Binder design against an HTH arsR-type domain-containing protein

Target sequence: MKLATEEFDRISKALADPQRREILQKLVAKRMNCSDVHAMFNVSQPTVSHHLKELAIAGILDKEKQGQFCFYQVKAEVLSAYVTELQRRLGLEPLAVVPTLSRARTRV

Starting minibinder: SNLLELIIILIDTFYILFKKGGGNPAELKARMAEFIAKIEKAAKKNNDEELTKEVKKLLKDYRKRLKN

In silico complex, binder last:
Amino acid sequence: MKLATEEFDRISKALADPQRREILQKLVAKRMNCSDVHAMFNVSQPTVSHHLKELAIAGILDKEKQGQFCFYQVKAEVLSAYVTELQRRLGLEPLAVVPTLSRARTRV
Amino acid sequence: SNLLELIIILIDTFYILFKKGGGNPAELKARMAEFIAKIEKAAKKNNDEELTKEVKKLLKDYRKRLKN
């Protein structure tokens, strides 16, 4: 998977905000529905909703419905492509980010 | 400036990806330590002493987080 320059820049801008990086860290630490995300952060709901929207516009998050609930899904393939491209731009030899990224894990 | 910010983003994003992949805590710790060592080595390769100092300071903070 390769990133166009525009995609790289959009993801970079989204990840430049430390609050958005913290949101992502918490989203992958445990599965959360939309209510859980808003309850977890010590900021107003409009602020959390703005950050989640920015992450979704950048292609880092999807909002998925499972029954009556919605969940945020971190798109590992997008972040993996981003990390690979960022390592290339920094002159770093690529380090495998995760030994195994299975299709089954991306469907949850 | 921008370089340090990109390194911070790289480290945080790598952490996010590894957590998403479901690695156990000991494996996460080992992989993050390995990744941090590679970043430090690359910084030294640039022969920029000021950059190397700032990178070492940054990575020291990340190493502390890995212990918790």
């Amino acid at each position: 998977m390769k990133l166009a320059t525009e995609e790289f820049d959009r993801i970079s801008k989204a990840l430049a905000d430390p609050q958005r990086r913290e949101i992502l860290q918490k989203l992958v630490a445990k599965r959360m529905n939309c209510s859980d995300v808003h309850a977890m952060f010590n900021v107003s709901q409009p602020t959390v909703s703005h950050h989640l929207k920015e992450l979704a516009i950048a292609g880092i998050l999807d909002k998925e419905k499972q029954g009556q609930f919605c969940f945020y899904q971190v798109k590992a393939e997008v972040l993996s492509a981003y990390v690979t491209e960022l390592q290339r731009r920094l002159g770093l030899e690529p380090l495998a980010v995760v030994p195994t990224l299975s299709r089954a894990r991306t469907r949850v | 400036s921008n370089l340090l910010e990109l390194i911070i983003i790289l480290i945080d994003t790598f952490y996010i990806l590894f957590k998403k992949g479901g690695g156990n805590p000991a494996e996460l710790k080992a992989r993050m330590a390995e990744f941090i060592a590679k970043i430090e080595k690359a910084a030294k390769k640039n022969n920029d002493e000021e950059l190397t100092k700032e990178v070492k300071k940054l990575l020291k903070d990340y190493r502390k987080r890995l212990k918790n």

Every structure and every effect on binding described here comes from computation, with none measured in the lab.

1. We begin with I8S, comparing it with the starting design as our reference. The binder's I8, in helix 1, only grazes the target's R21. Grafting on this swap improves the predicted grip. Serine grazes R21 just as isoleucine does, so the contacts don't explain the gain, though a small polar group may suit a position where a hydrocarbon finds so little to pack against. The I8S variant becomes the reference.

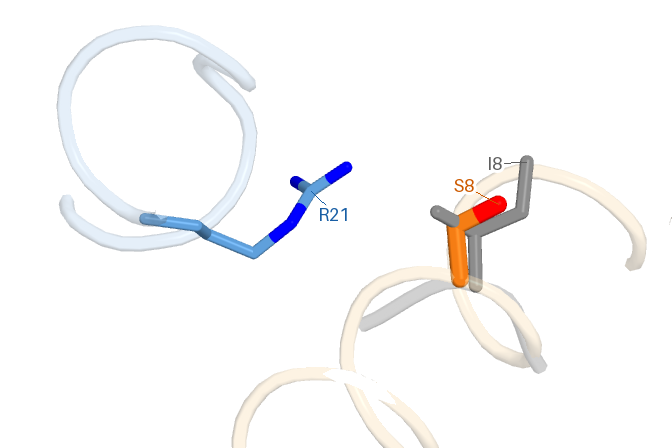
I8S beside the target's R21, with the old side chain in gray, the new one in orange and target residues in blue. In every panel, a dashed line is a polar contact in that particular model; the discussion ignores those that don't recur across predictions.

2. This variant combines E5V, S8G and G22Q. In helix 1, E5 and S8 brush the target's A16 and R21 respectively, while G22, in a loop, has no lasting contact. The binder bearing all three is predicted to underperform the reference. V5 now packs against A16, and the other two positions interact as before. Glycine's poor helix propensity at 8 is a plausible cost, but the swaps can't be separated, and none is kept.

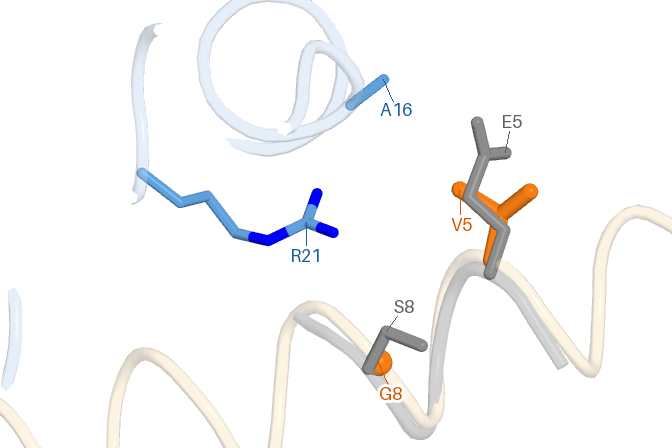
E5V and S8G with the target's A16 and R21.

3. N68Q lengthens the binder's last residue, which has no steady contact with the target. The model estimates that binding doesn't appreciably change. Glutamine finds no partner either, as one might expect of one amide replacing another away from the interface. The reference stands.

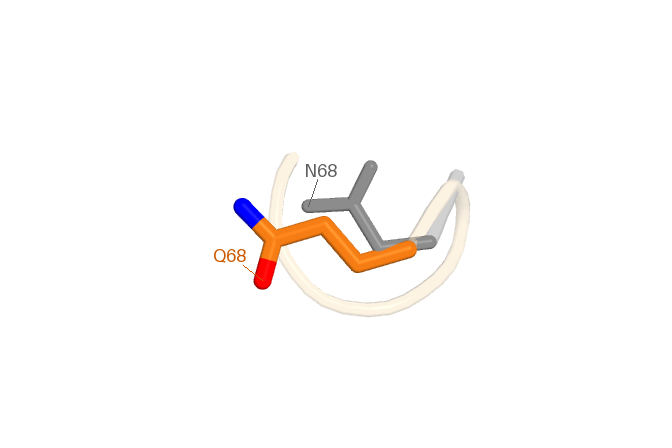
N68Q, with no target residue near enough to draw.

4. L10V shortens a helix 1 side chain that lies against V83, L86 and Q87 on a target helix. This variant is predicted to be a far worse binder than the reference. Valine keeps only L86, and the pose shifts. The binder's I16 picks up the target's L79, but I9, L17 and F35 lose the target's Y82, V97 and L95 respectively. I infer that leucine's reach helps seat the whole helix. L10 stays.

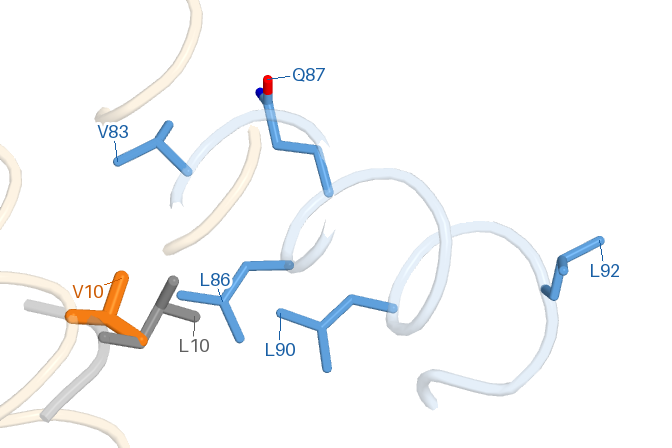
L10V with the target's V83, L86, Q87, L90 and L92.

5. K19I places a branched hydrocarbon near the end of helix 1, where lysine rests on the target's V28. According to the prediction, the binder is about as good at holding the target as before. Isoleucine touches both V28 and A29. Presumably the aliphatic stem of lysine already supplies what this spot needs, and the swap isn't adopted.

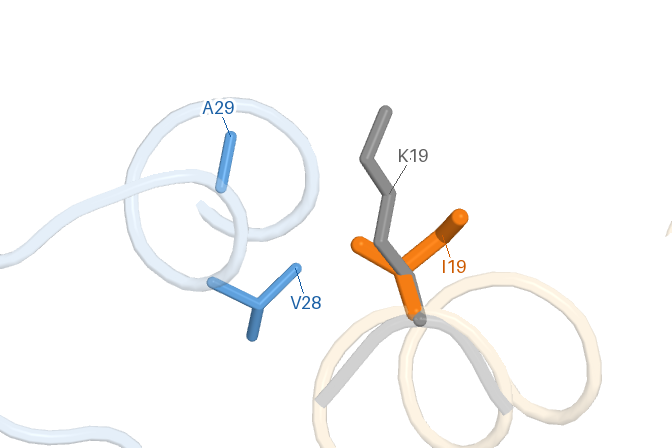
K19I with the target's V28 and A29.

6. Next come I16T, L17S and A42M together. In helix 1, I16 packs against the target's L24, Q25 and V28, and L17 against its A76, L79, S80, V83 and V97. In helix 2, A42 just reaches the target's L92. For this trio, the model expects binding to fall. T16 trades Q25 for L79, S17 packs only against L79 while hydrogen bonding to the S80 backbone, and M42 lies on L90 and L92. Elsewhere the binder's D12 and T13 gain contacts while L6 and I9 lose some. Putting two hydroxyls on a largely nonpolar surface probably costs more than the new contacts repay, though no swap is isolated. The reference is unchanged.

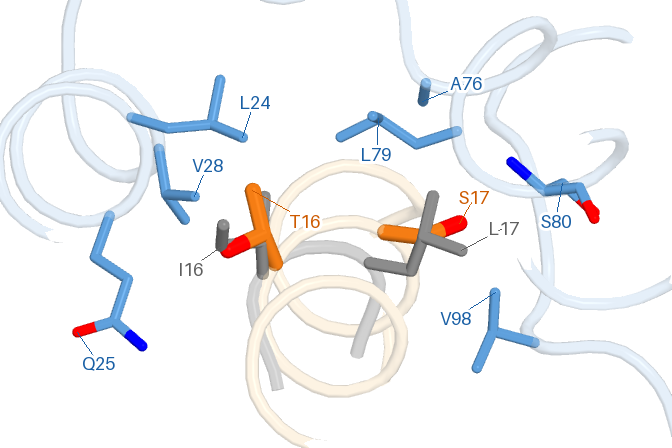
I16T and L17S with the target's L24, Q25, V28, A76, L79, S80 and V98.

7. Here L10V is joined by Y15D and R65S. The binder's L10 meets the target's V83, L86 and Q87, Y15 leans on its Q25, and R65, in helix 3, has no regular partner. Adding these swaps to the reference greatly loosens the predicted grip. V10 again holds only L86, and the binder's L17 loses the target's V83. D15 hydrogen bonds to Q25, and S65 stays clear of the target. L10V alone could account for a drop this large, so we learn little about the other two, and all three are dropped.

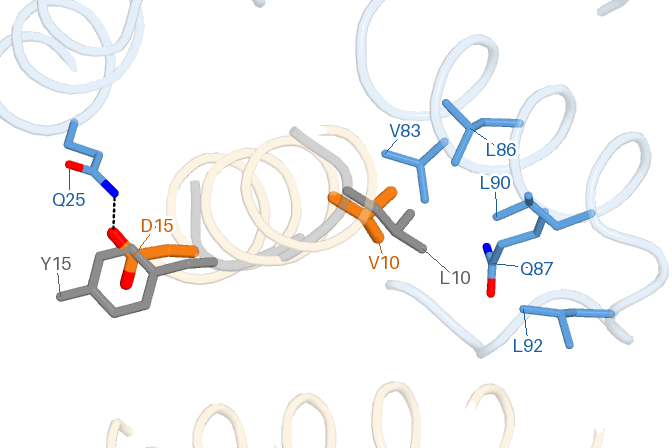
L10V and Y15D with the target's Q25, V83, L86, Q87, L90 and L92.

8. L17V trims the helix 1 leucine that contacts the target's A76, L79, S80, V83 and V97. The binder carrying it is predicted to outperform the reference. Valine keeps L79, S80 and V97 and gives up the other two, while the binder's F18 gains the target's V98 and E34 gains its L95. A smaller side chain that is still nonpolar may let the target's loop settle more closely against the binder. This becomes the reference, now carrying I8S and L17V.

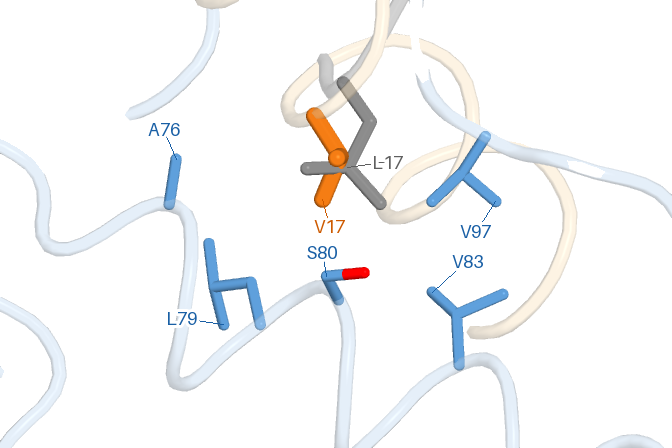
L17V with the target's A76, L79, S80, V83 and V97.

9. G23A adds a methyl group in the loop after helix 1, where glycine skims the target's P99. The model estimates essentially unchanged binding. Alanine makes no steady contact, and the binder's I16 loses the target's V28, so neither touch seems decisive here. We keep the reference.

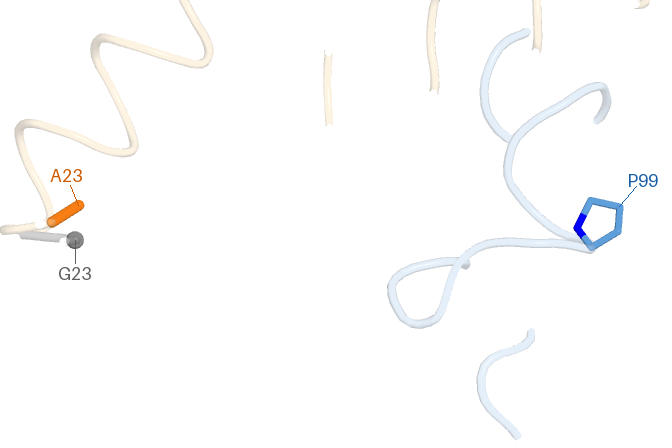
G23A beside the target's P99.

10. K67N removes a positive charge at the end of helix 3, from a residue that doesn't engage the target. The variant is predicted to be about as good a binder as the reference. Asparagine makes no lasting contact either, which suggests this end of the chain has little say in recognition. The swap isn't carried forward.

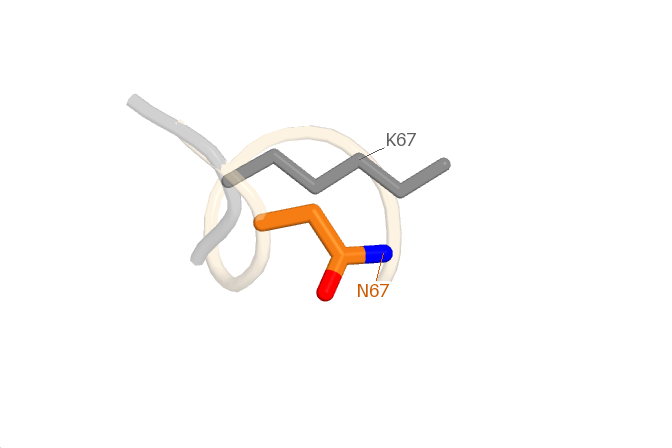
K67N, with no target residue within drawing range.

11. This variant carries N2M, K38N and V55I, one in each helix. Only K38 has a steady contact, a hydrogen bond to the backbone of the target's E93. By the prediction, the binder holds the target about as well as before. The shorter N38 loses that bond and merely brushes the target's L95, while M2 and I55 stay off the interface. The bond looks dispensable, unless the other swaps compensate. The reference stands.

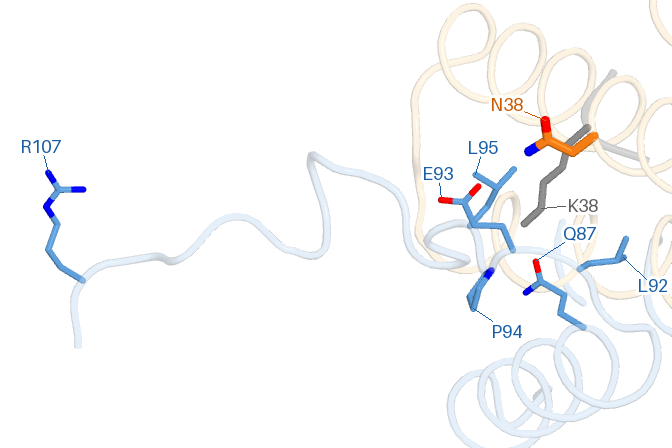
K38N with the target's Q87, L92, E93, P94, L95 and R107.

12. G21A, G23A and A42K go in together. The binder's two glycines, at the end of helix 1 and just beyond, lightly touch the target's P99, and A42 does the same with its L92. The model expects binding to hold roughly steady. Neither new alanine keeps a regular contact. K42 stretches across the target's G91 and L92, but the binder's E34 loses the target's L95. Small gains and losses may cancel, and the set isn't adopted.

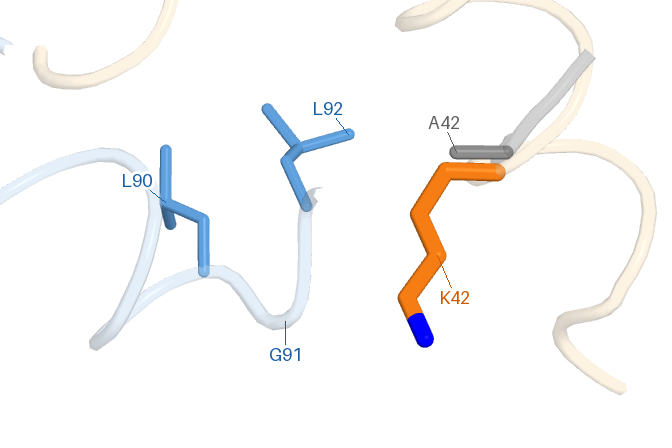
A42K with the target's L90, G91 and L92.

13. Now we have I9W, F18E and E34V. In helix 1, I9 sits among the target's L15, A16, R21 and Y82, and F18 lies along its V97, V98 and P99. In helix 2, E34 rests on the target's L95. Grafting these onto the reference sharply weakens the predicted grip. The model can't place the variant reliably, so there are no new contacts to read. Tryptophan could crowd the site at 9, and glutamate puts a charge against a nonpolar stretch, but either explanation is conjecture. All three are discarded.

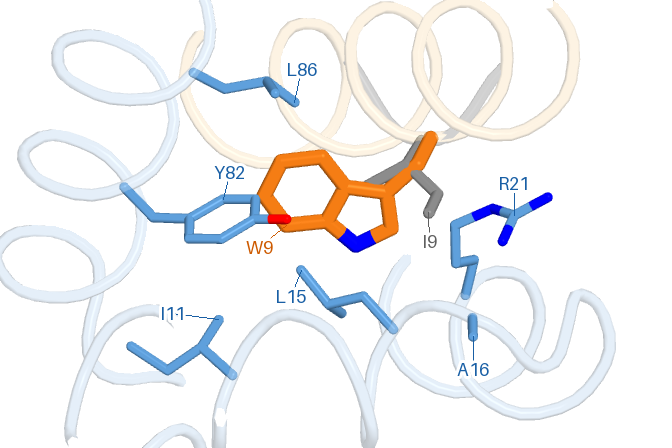
I9W, overlaid on the reference's pose, with the target's I11, L15, A16, R21, Y82 and L86.

14. This variant brings together N2M, F35L and A42K. The binder's N2 has no steady partner, while in helix 2, F35 packs against the target's Q87 and L95 and A42 grazes its L92. The binder bearing these swaps is predicted to do better than the reference. M2 remains free, L35 only skims Q87 and L95, and K42 packs against G91 and L92. In helix 1, T13 gains the target's L15, and F14 gains its V83 as L10 loses it. Less bulk at 35 may let helix 1 reseat. N2M and A42K each appeared in neutral combinations, which makes F35L a tempting explanation, but it isn't tested alone. All three join the reference.

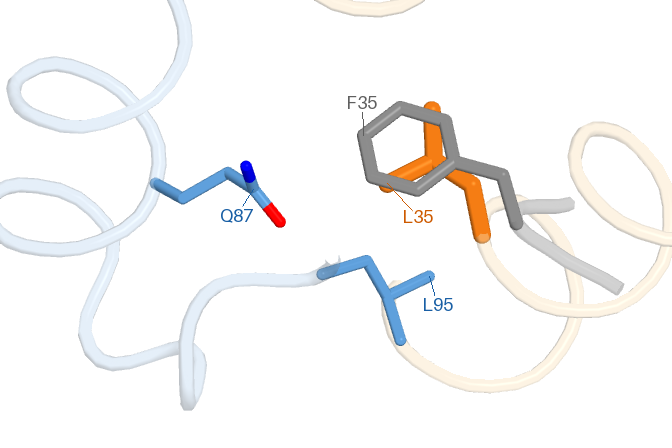
F35L with the target's Q87 and L95.

15. L6V, V17Y and K38I alter three contacting positions. The binder's L6 lies on the target's L86 and L90, V17 on its L79, S80 and V97, and K38 on its L95. The model estimates much diminished binding, and it finds no trustworthy pose from which to read contacts. Tyrosine may be too large for a site that favors valine over leucine, although shortening L6 or replacing K38 could also contribute. The reference stays as it is.

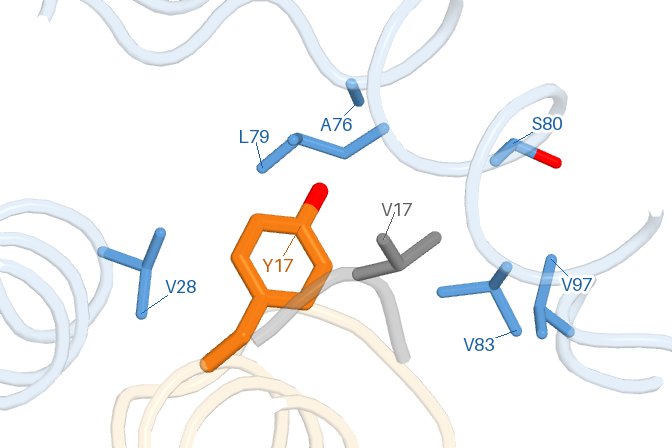
V17Y, overlaid on the reference's pose, with the target's V28, A76, L79, S80, V83 and V97.

16. K19I, K20A and K38N replace three binder lysines. K19 touches the target's V28, K20 packs against its V28 and A76 and hydrogen bonds to Q73, and K38 rests on its L95. The result is predicted to be about as good a binder as the reference. I19 and A20 both keep V28, but K20's other contacts go, and N38 only brushes L92 and E93. The binder's I39 gains the target's L92, while L6 loses its L86. These charges seem to add little as a group, and the reference is retained.

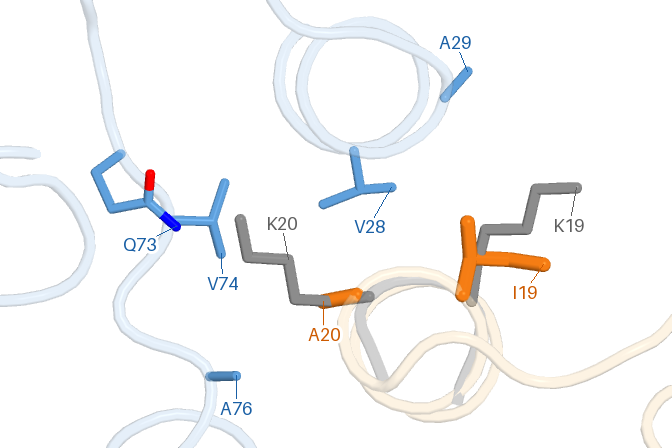
K19I and K20A with the target's V28, A29, Q73, V74 and A76.

17. K20A is now made alone, cutting back the lysine that reaches the target's V28, A76 and Q73. According to the prediction, it makes the binder no better or worse to speak of. Alanine keeps only V28, and the binder's K38 slips off the target's L95. The hydrogen bond to Q73 is probably worth little, as is common where water competes for both partners. K20 remains.

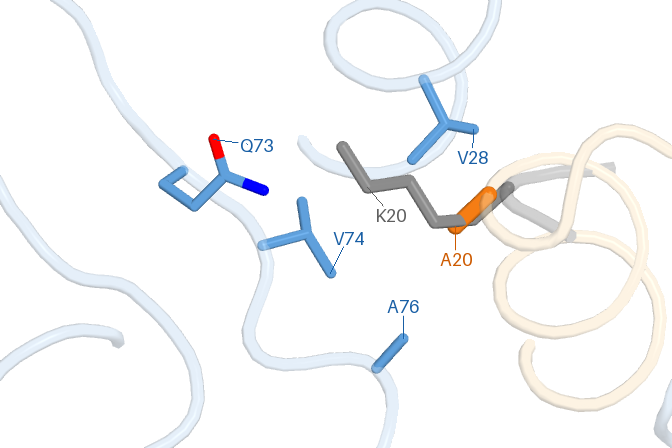
K20A with the target's V28, Q73, V74 and A76.

18. L10A reduces to a methyl group the helix 1 leucine that now packs against the target's L86 and Q87. For this swap, the model expects binding to fall steeply. Alanine retains L86 alone. The binder's I9 also picks up L86, while I16 loses the target's V28. As with valine, the shorter side chain misses Q87 and contacts change further along the helix, which supports the idea that leucine fills a space needed for proper seating. We keep L10.

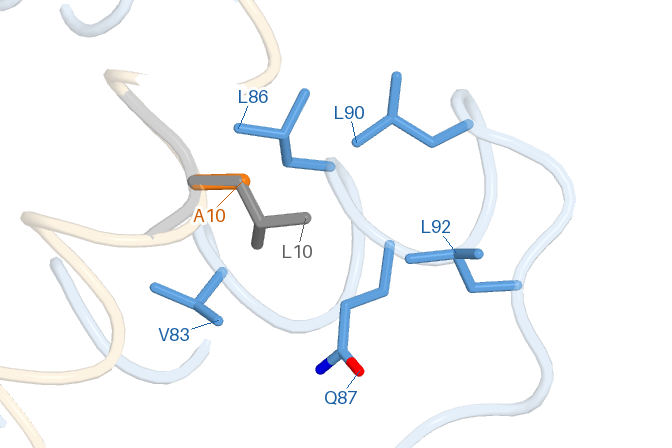
L10A with the target's V83, L86, Q87, L90 and L92.

19. K19I, K20A and G21A change three consecutive residues at the end of helix 1. Both lysines touch the target's V28, K20 also reaches its A76 and Q73, and G21 skims its P99. Grafting on the trio leaves the predicted grip about the same. I19 and A20 touch only V28, A21 packs against P99, and the binder's R31 loses its packing with the target's L95. This end of the helix again appears tolerant, and the reference stands.

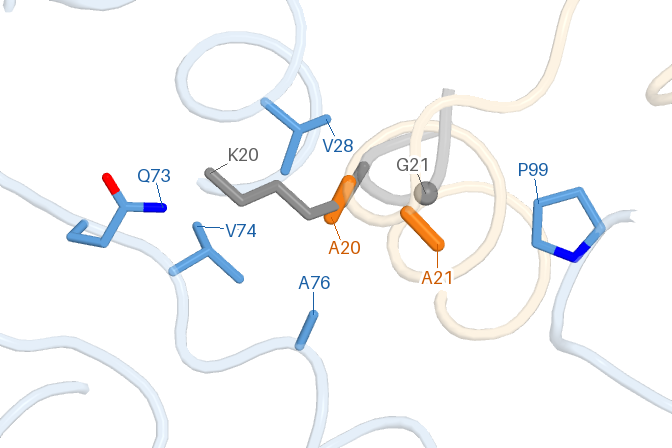
K20A and G21A with the target's V28, Q73, V74, A76 and P99.

The best design overall is variant 14, which differs from the start by N2M, I8S, L17V, F35L and A42K. It is predicted to bind far better than the starting design, and its interface is modelled with confidence.

Final sequence: SMLLELISILIDTFYIVFKKGGGNPAELKARMAELIAKIEKKAKKNNDEELTKEVKKLLKDYRKRLKN

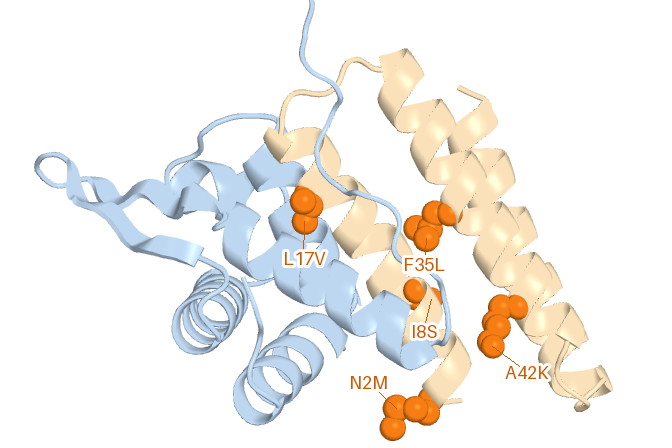
The whole final complex, with the target in pale blue, the binder in pale orange and side chains that differ from the start as orange spheres.

For this target, the predictions favor a largely nonpolar face on binder helix 1, with side chains carefully matched in size. The clearest requirement is leucine at 10, against the target's L86 and Q87, since both valine and alanine cost a great deal of predicted binding. At 17, facing the target's L79, S80 and V97, the compact valine is preferred to leucine. Around these, the binder's L6, I9, T13 and I16 pack against the target's helices, while F14 and F18 cover its loop from L95 to P99. The binder's D12 forms a salt bridge with the target's R21, and nearby position 8 does better with serine than with isoleucine.

Helix 2 follows the same target loop, with E27 hydrogen bonding to the target's T100, R31 to its A96 backbone, and E34 and K38 resting on its L95. Leucine at 35 and lysine at 42 are favored as part of a set that includes M2. The binder's D12, T13, F14, E27 and R31 are never varied, so their roles rest on the modelled structure alone.

Above all, the predictions argue against shortening L10. They also discourage, on the weaker evidence of combined swaps, large aromatics at 9 or 17, small polar residues at 16 and 17, a negative charge at 18 and glycine at 8. The swaps tried at binder positions 19 to 21, 23, 67 and 68 make little predicted difference, and an extra contact at the rim is no assurance of a better design.